# Exploring a nanobody interface with a bacterial DUF465 protein

The target is a bacterial DUF465 domain-containing protein.

Target sequence: MVNSNSFGKLQVQLCELKLEERRVKSDITKLVKNKQMIDFYQAQQLNSQKASLKNKIQKLETLINPNIIA

Starting nanobody, numbered sequentially along the chain: QVQLQESGGGLEQPGGSLRLSCATSGVPISRLVTGWYRQAPGKQRELVATFFLDGGTSYADFVEGRFTISRDNAKNTVYLQMNGLRPEDTAVYYCHASLLDRARRTADNYWGQGTQVTVSS

A model of the two together, with the target as the first chain:
């Protein structure tokens, strides 16, 4: 697995990724609350960022705890 | 030129279900960001649901888990499954599609003609 120093850095990185994912989800919500025409180019970009963050989080969670299925 | 044609609207009782369909042509639907808007009498058109290029979805808060957007690439069709219908869901529902231009960082938007959904108590 990883040593204790690397484990602490991984946990900080995971926390940062989760905060960024929360921020991206909030941005999508704000964009969708517009009841008129939304910027679909931006909406697609935010959705892609969300998917990328989810993948990074899942990979990091698997590294921290190898018993987690990706 | 992308063309969109909605179908599946109609009259339903509260608590009932309807499935809206939107057939697309001109561009493979897998290249489109698609979605549904609705417009009730005297109100502004509002976004209901979006289906993104990679299969992600987003819904307006008022949907409250009652509607599901889906896409069938082989049929070039996007759907809106509407369950738990309420009188306030009464509106004309419009299919929408965006063809993205990454070089210009813009979207070209296309609309269907709309299909009426009426929910009466």
């Amino acid at each position: 697995m990883v040593n204790s120093n690397s484990f602490g850095k991984l946990q900080v990185q995971l926390c940062e990724l989760k905060l960024e994912e929360r921020r991206v989800k909030s941005d999508i919500t704000k964009l969708v609350k517009n009841k008129q025409m939304i910027d679909f180019y931006q909406a697609q970009q935010l959705n892609s960022q969300k998917a990328s963050l989810k993948n990074k989080i899942q990979k990091l969670e698997t590294l921290i705890n190898p018993n987690i299925i990706a | 030129q992308v063309q969109l044609q909605e179908s599946g609207g109609g009259l339903e009782q509260p608590g009932g279900s309807l499935r809206l369909s939107c057939a697309t042509s001109g561009v493979p639907i897998s290249r489109l960001v698609t979605g549904w808007y609705r417009q009730a009498p005297g109100k502004q058109r509002e976004l209901v649901a979006t289906f993104f290029l990679d299969g992600g979805t987003s819904y307006a808060d008022f949907v409250e888990g009652r509607f599901t957007i889906s896409r069938d690439n082989a049929k070039n069709t996007v759907y809106l499954q509407m369950n738990g219908l309420r009188p306030e869901d009464t509106a004309v529902y419009y299919c929408h599609a965006s063809l993205l231009d990454r070089a210009r960082r813009t979207a070209d938007n296309y609309w269907g003609q709309g299909t009426q959904v009426t929910v009466s108590s």

None of the structures or effects described here has been tested in the lab; all are predictions from a model.

## The CDR2 and CDR3 loops

The first variant makes three changes to the nanobody: G56Y in CDR2, and S98P and R105Y in CDR3. In the starting design, G56 only grazes the target's N47, S98 rests against the target's F40, and R105 lies against the target's Y41.

The calculation disfavors the combination, so the starting design remains the baseline, the best design so far. The model cannot place this variant on the target with confidence, which leaves no new contacts to read. Tyrosine adds a large ring where glycine had no side chain, proline restricts the backbone, and replacing arginine removes a charge. Any of these could be responsible.

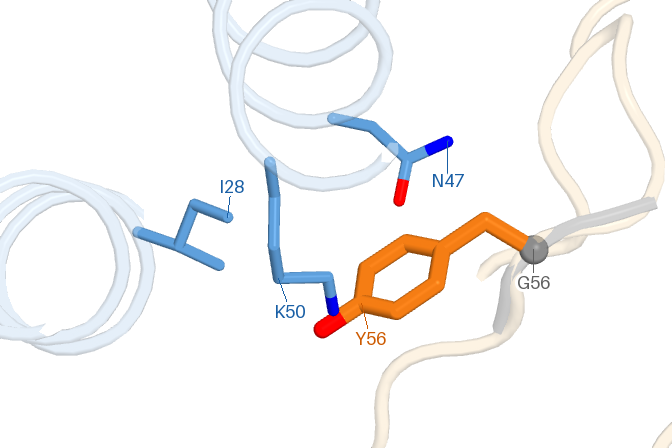
G56Y overlaid on the baseline pose near the target's I28, N47 and K50, with the old residue in gray, the new one in orange and target residues in blue. These views use one predicted model apiece and draw its polar contacts as dashes; some don't hold up in repeat predictions, and the text doesn't count them.

Next comes a single change in CDR2, L53K. The nanobody's L53 meets the target's Q44 in two ways, through a backbone hydrogen bond and through close packing.

This variant is also disfavored, and it yields no dependable pose. Lysine keeps the backbone groups needed for the hydrogen bond, so the likelier problem is the side chain. A flexible chain with a charged tip may be a poor substitute for a compact, nonpolar leucine. L53 stays.

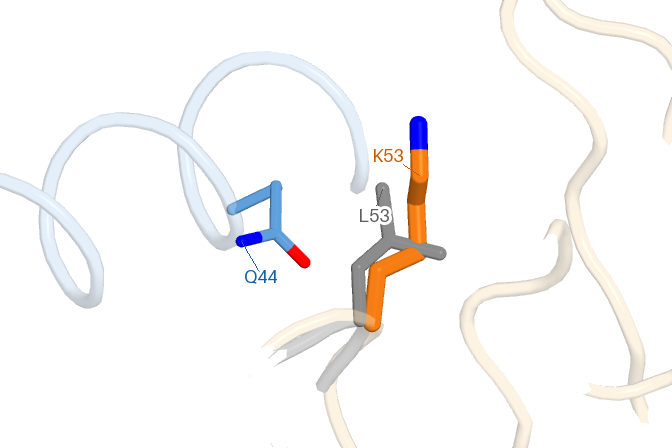
L53K overlaid on the baseline pose beside the target's Q44.

## The base of CDR3

H96L alters a nanobody position at the start of CDR3, where histidine sits against the ring of the target's F40.

The calculation favors the change, and H96L joins the baseline. Leucine keeps the contact with F40 and also reaches the target's M37. In the framework, the nanobody's Y37 gains a hydrogen bond to the backbone of the target's I38, and the nanobody's Q44 settles against the target's Q36. Methionine and phenylalanine make a greasy surface, which plausibly suits leucine better than a histidine whose ring nitrogens need polar partners.

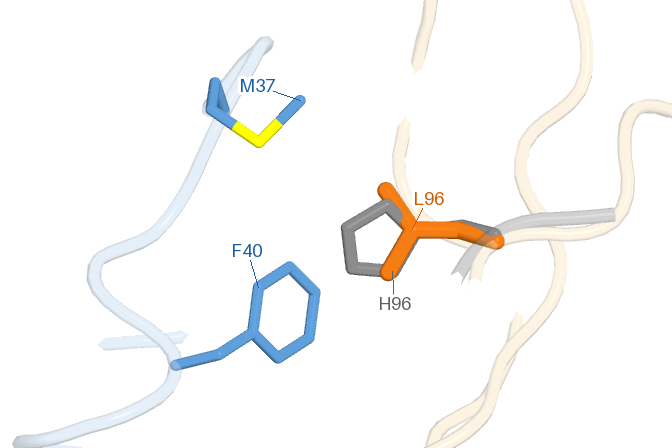
H96L with the target's M37 and F40.

## Along the target's helix, from Y41 to N47

The next variant combines F52V in CDR2 with L100F and R105I in CDR3. The nanobody's F52 lies across the target's A43, Q44 and N47. L100 touches the target's Y41 and Q44, and R105 also leans on Y41.

This set is strongly disfavored by the calculation, and none of it is kept. No reliable complex emerges. Valine would cover much less of the helix than phenylalanine does, while the other two changes reshape the surface that meets Y41. Because they arrive together, the loss cannot be assigned to any one of them.

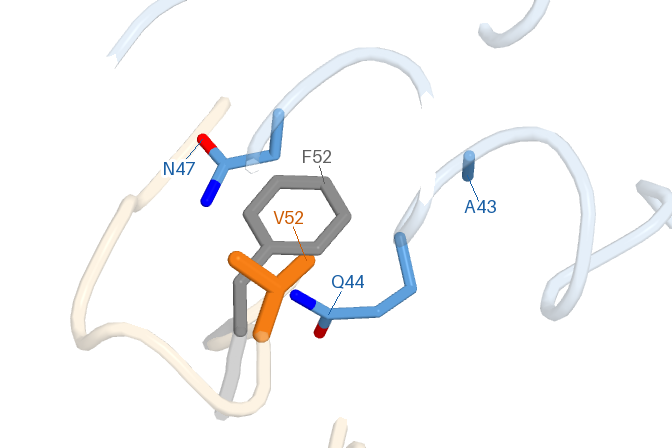
F52V overlaid on the baseline pose, with the target's A43, Q44 and N47.

T106Q lengthens a polar side chain in the nanobody's CDR3. The original threonine only brushes the target's Y41.

The calculation is essentially indifferent, and the baseline keeps T106. Glutamine makes the same faint contact with Y41. The position appears to lie at the rim of the interface, where either polar residue can remain largely in water.

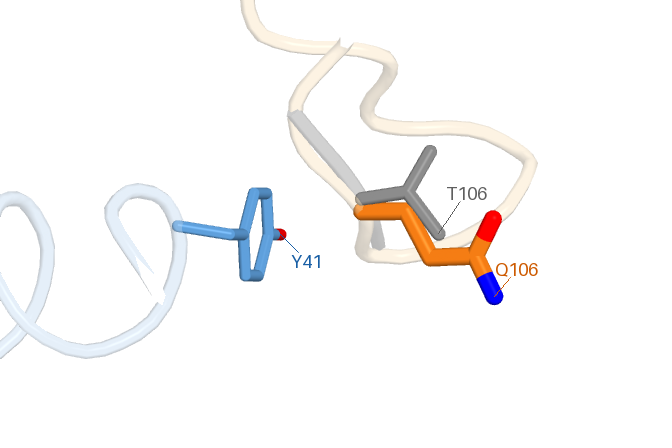
T106Q near the target's Y41.

F52N changes position 52 of the nanobody on its own, replacing the ring that spans the target's A43, Q44 and N47 with a small amide.

The result is strongly disfavored, with no pose the model can trust, and F52 is retained. Asparagine might seem a natural partner for the target's glutamine and asparagine. But hydrogen bonds need precise geometry and must compete with water, whereas a ring can lie over alanine's methyl group and the carbon portions of polar side chains. Losing that broad cover is the likely cost.

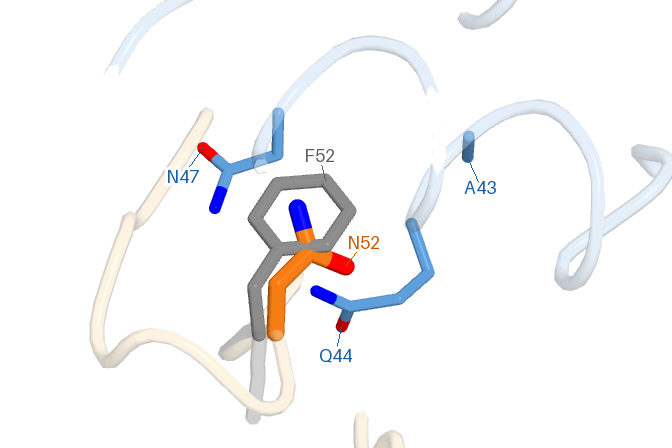
F52N overlaid on the baseline pose, facing the target's A43, Q44 and N47.

R105G removes the side chain of the CDR3 arginine that lies against the target's Y41.

The calculation disfavors this variant, so R105 stays. The nanobody's placement becomes uncertain, and the explanation has to be inferred from the baseline. Arginine offers a long chain and a flat, charged end, both of which can sit well against an aromatic ring. Glycine offers neither and may also loosen the loop. The earlier tyrosine and isoleucine replacements came with other changes, so they cannot show whether arginine itself is required.

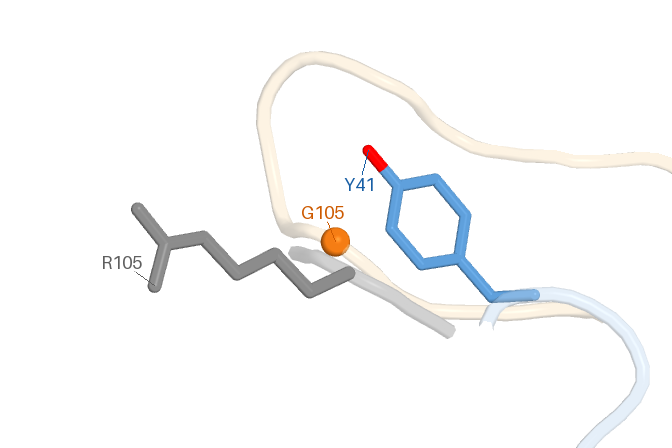
R105G overlaid on the baseline pose next to the target's Y41.

## The hydrophobic patch around F40

L96I swaps the nanobody's leucine, which touches the target's M37 and F40, for an isomer that branches closer to the backbone.

The two come out about even, and L96 remains in the baseline. Isoleucine reaches the same target residues. The nanobody's Y37 and Q44 lose their packing against the target's Q36, with little apparent consequence. Taken with H96L, this suggests that a nonpolar side chain of about this size matters more here than its exact shape.

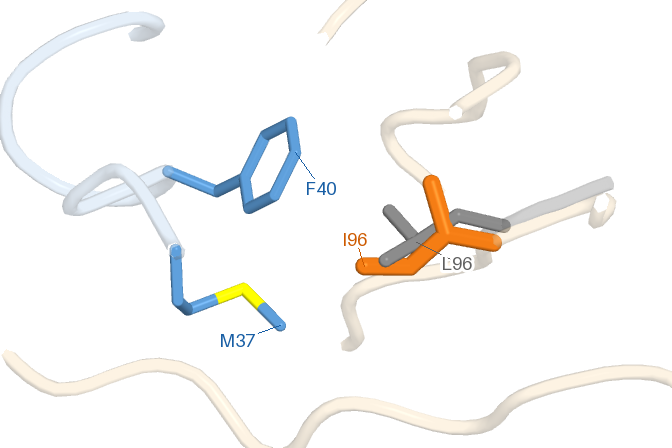
L96I with the target's M37 and F40.

T50I acts on the same patch from CDR2. The nanobody's T50 is another residue in contact with the target's F40.

This change is favored by the calculation and is carried forward. Isoleucine touches the target's I38 as well as F40, and the nanobody's N109 picks up a contact with the target's M37. Some packing is lost: the nanobody's Y37 and Q44 leave the target's Q36, and its L47 leaves I38. Isoleucine keeps threonine's branched shape while trading the hydroxyl for more hydrocarbon, which probably fits better between nonpolar neighbors.

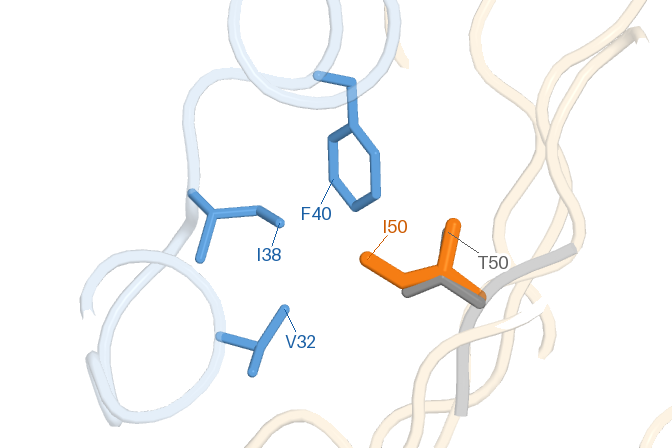
T50I among the target's V32, I38 and F40.

## CDR3 beside Y41

T106Q returns, now on the baseline containing I50. The nanobody's threonine still sits at the fringe of the target's Y41.

Again the calculation has no real preference, and the change is set aside. Glutamine stays just as peripheral, while the contact between the nanobody's N109 and the target's M37 disappears. That contact seems to carry little weight.

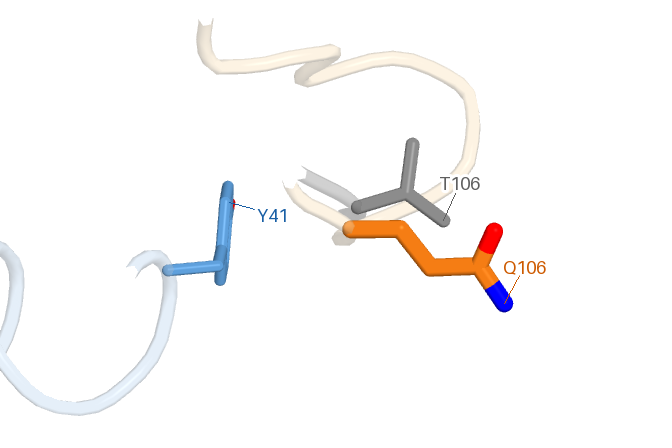
T106Q beside the target's Y41.

R102P puts proline into the nanobody's CDR3, replacing an arginine that only skims the target's Y41.

The variant is neither favored nor disfavored, so the baseline keeps R102. Proline has similarly slight contact with Y41, and the loop apparently tolerates both the lost charge and the stiffer backbone. The contrast with R105 is useful: two arginines near the same target ring can matter very differently, probably because only one rests firmly against it.

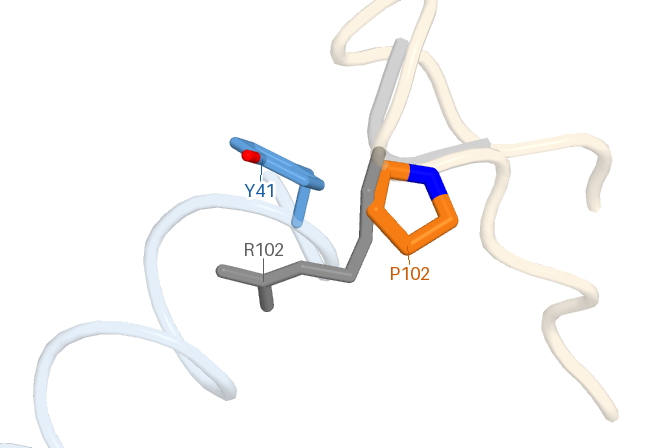
R102P near the target's Y41.

## CDR2 and the rim of the interface

F52Y adds a hydroxyl to the nanobody ring that covers the target's A43, Q44 and N47.

Tyrosine is favored by the calculation, and Y52 enters the baseline. It touches the same target residues as phenylalanine, and no new hydrogen bond appears, so the contacts do not explain the gain. One possibility is that tyrosine preserves the broad packing surface while offering a polar edge to partly polar surroundings.

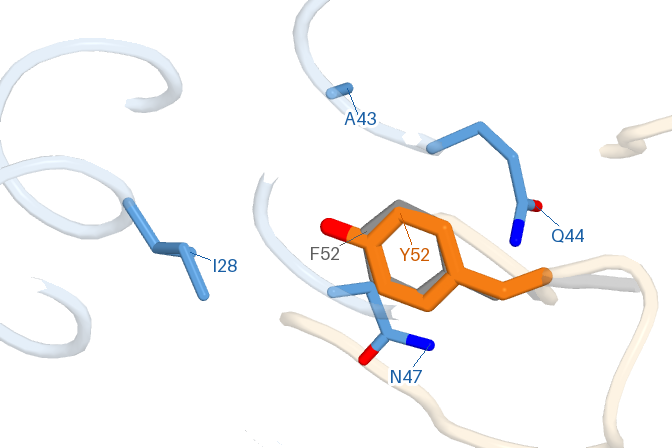
F52Y with the target's I28, A43, Q44 and N47.

With Y52 in place, T106Q is tried once more in CDR3, where the threonine remains in only glancing contact with the target's Y41.

The calculation rates it level with the baseline, and it is not adopted. Glutamine itself still hardly reaches Y41, although the neighboring nanobody residue A107 now meets the target's F40. An added contact does not necessarily make a better design.

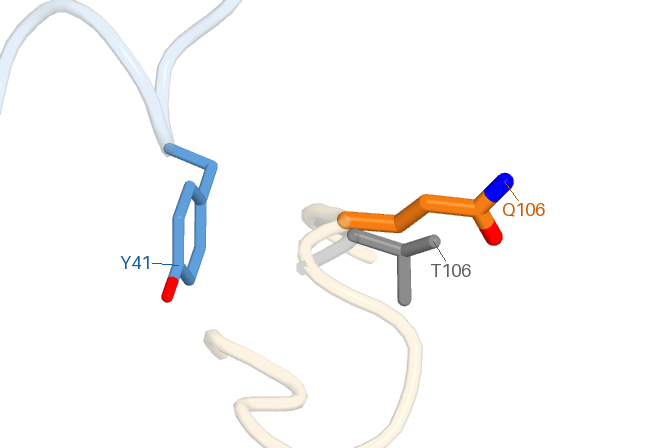
T106Q and the target's Y41.

G56A adds a methyl group in the nanobody's CDR2, at the glycine that grazes the target's N47.

It makes no appreciable difference to the calculation, and G56 stays. Alanine is just as marginal a partner for N47. There seems to be room for a small side chain here, though this says little about whether the earlier tyrosine could fit.

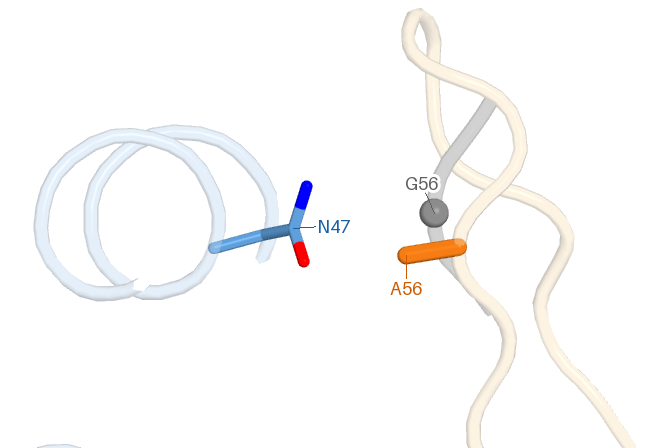
G56A near the target's N47.

Y52E replaces the nanobody's tyrosine, lying across the target's A43, Q44 and N47, with a negatively charged glutamate.

The calculation strongly disfavors it and finds no convincing pose, so Y52 is kept. Glutamate gives up the ring and brings a charge to a patch whose contacted residues offer no opposite charge. The results at this position agree: phenylalanine and tyrosine are accepted, while every variant lacking a ring fares much worse. A broad aromatic surface is the likely requirement.

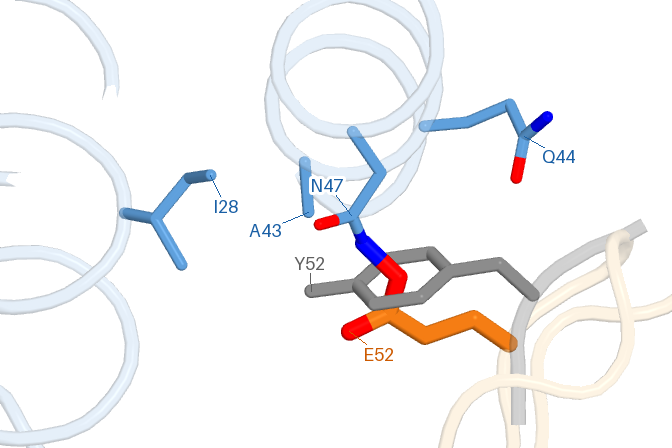
Y52E overlaid on the baseline pose, with the target's I28, A43, Q44 and N47.

Another variant joins G56A and Y59W in CDR2 with T106Q in CDR3. All three original nanobody residues sit at the margins, with G56 just reaching the target's N47, Y59 its V32, and T106 its Y41.

Together they are favored by the calculation, and all three enter the baseline. Each new side chain remains in only light contact with the same target residue, while the nanobody's A107 now lies against both F40 and Y41 of the target. G56A and T106Q were each neutral alone, which makes Y59W a tempting explanation. It was never tested separately, however, and the gain could depend on the combination.

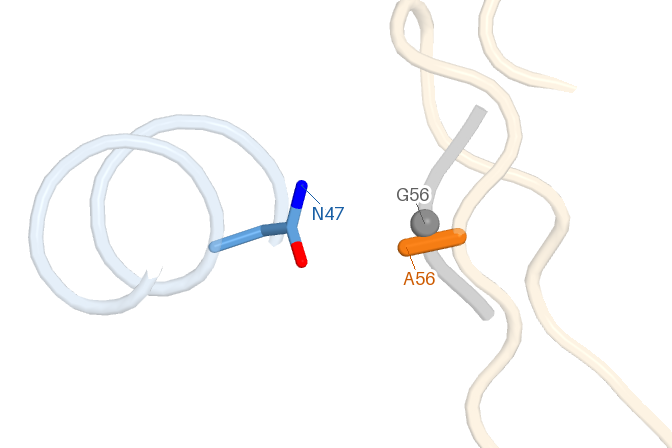
G56A, one of this variant's three changes, near the target's N47.

## What this target wants from a binder

The best design overall carries T50I, F52Y, G56A, Y59W, H96L and T106Q. The calculation strongly favors it over the starting nanobody, although its predicted interface is only moderately confident.

Final sequence: QVQLQESGGGLEQPGGSLRLSCATSGVPISRLVTGWYRQAPGKQRELVAIFYLDGATSWADFVEGRFTISRDNAKNTVYLQMNGLRPEDTAVYYCLASLLDRARRQADNYWGQGTQVTVSS

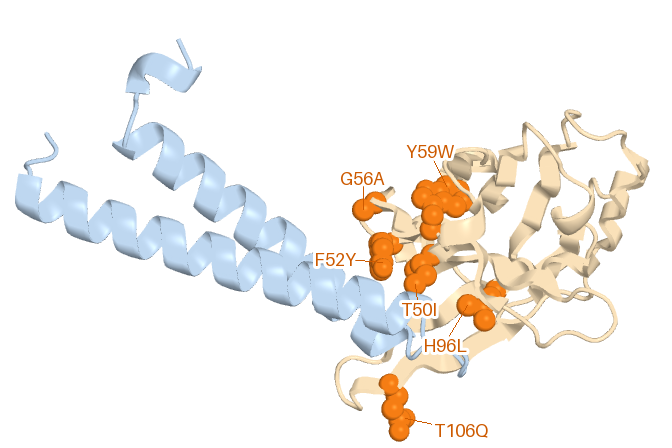
The whole final complex, with the target in pale blue, the nanobody in pale orange and the side chains that differ from the start as orange spheres.

The predictions favor nonpolar cover for the target's M37, I38 and F40. Isoleucine at nanobody position 50 and leucine or isoleucine at 96 serve better than the original polar residues. The nanobody's framework Y37, L47 and W111 also line this patch, and its D61 forms a modelled salt bridge with the target's K33, though none of these was varied.

Along the target's helix, the predictions favor an aromatic ring at nanobody position 52, preferably tyrosine, over A43, Q44 and N47. Beside it, the nanobody's L53 and D54 hydrogen bond to the target's Q44 and N47, respectively, while its L100 and R105 rest against the target's Y41.

The changes to avoid, by these predictions, are a small polar or acidic residue at nanobody position 52, lysine at 53 and glycine at 105. Rim positions 56, 102 and 106 tolerate alanine, proline and glutamine, respectively, but none of those helps alone. The clearest predicted gains from single changes come at positions already resting on the target, with side chains that preserve the packing and better match the surface beneath.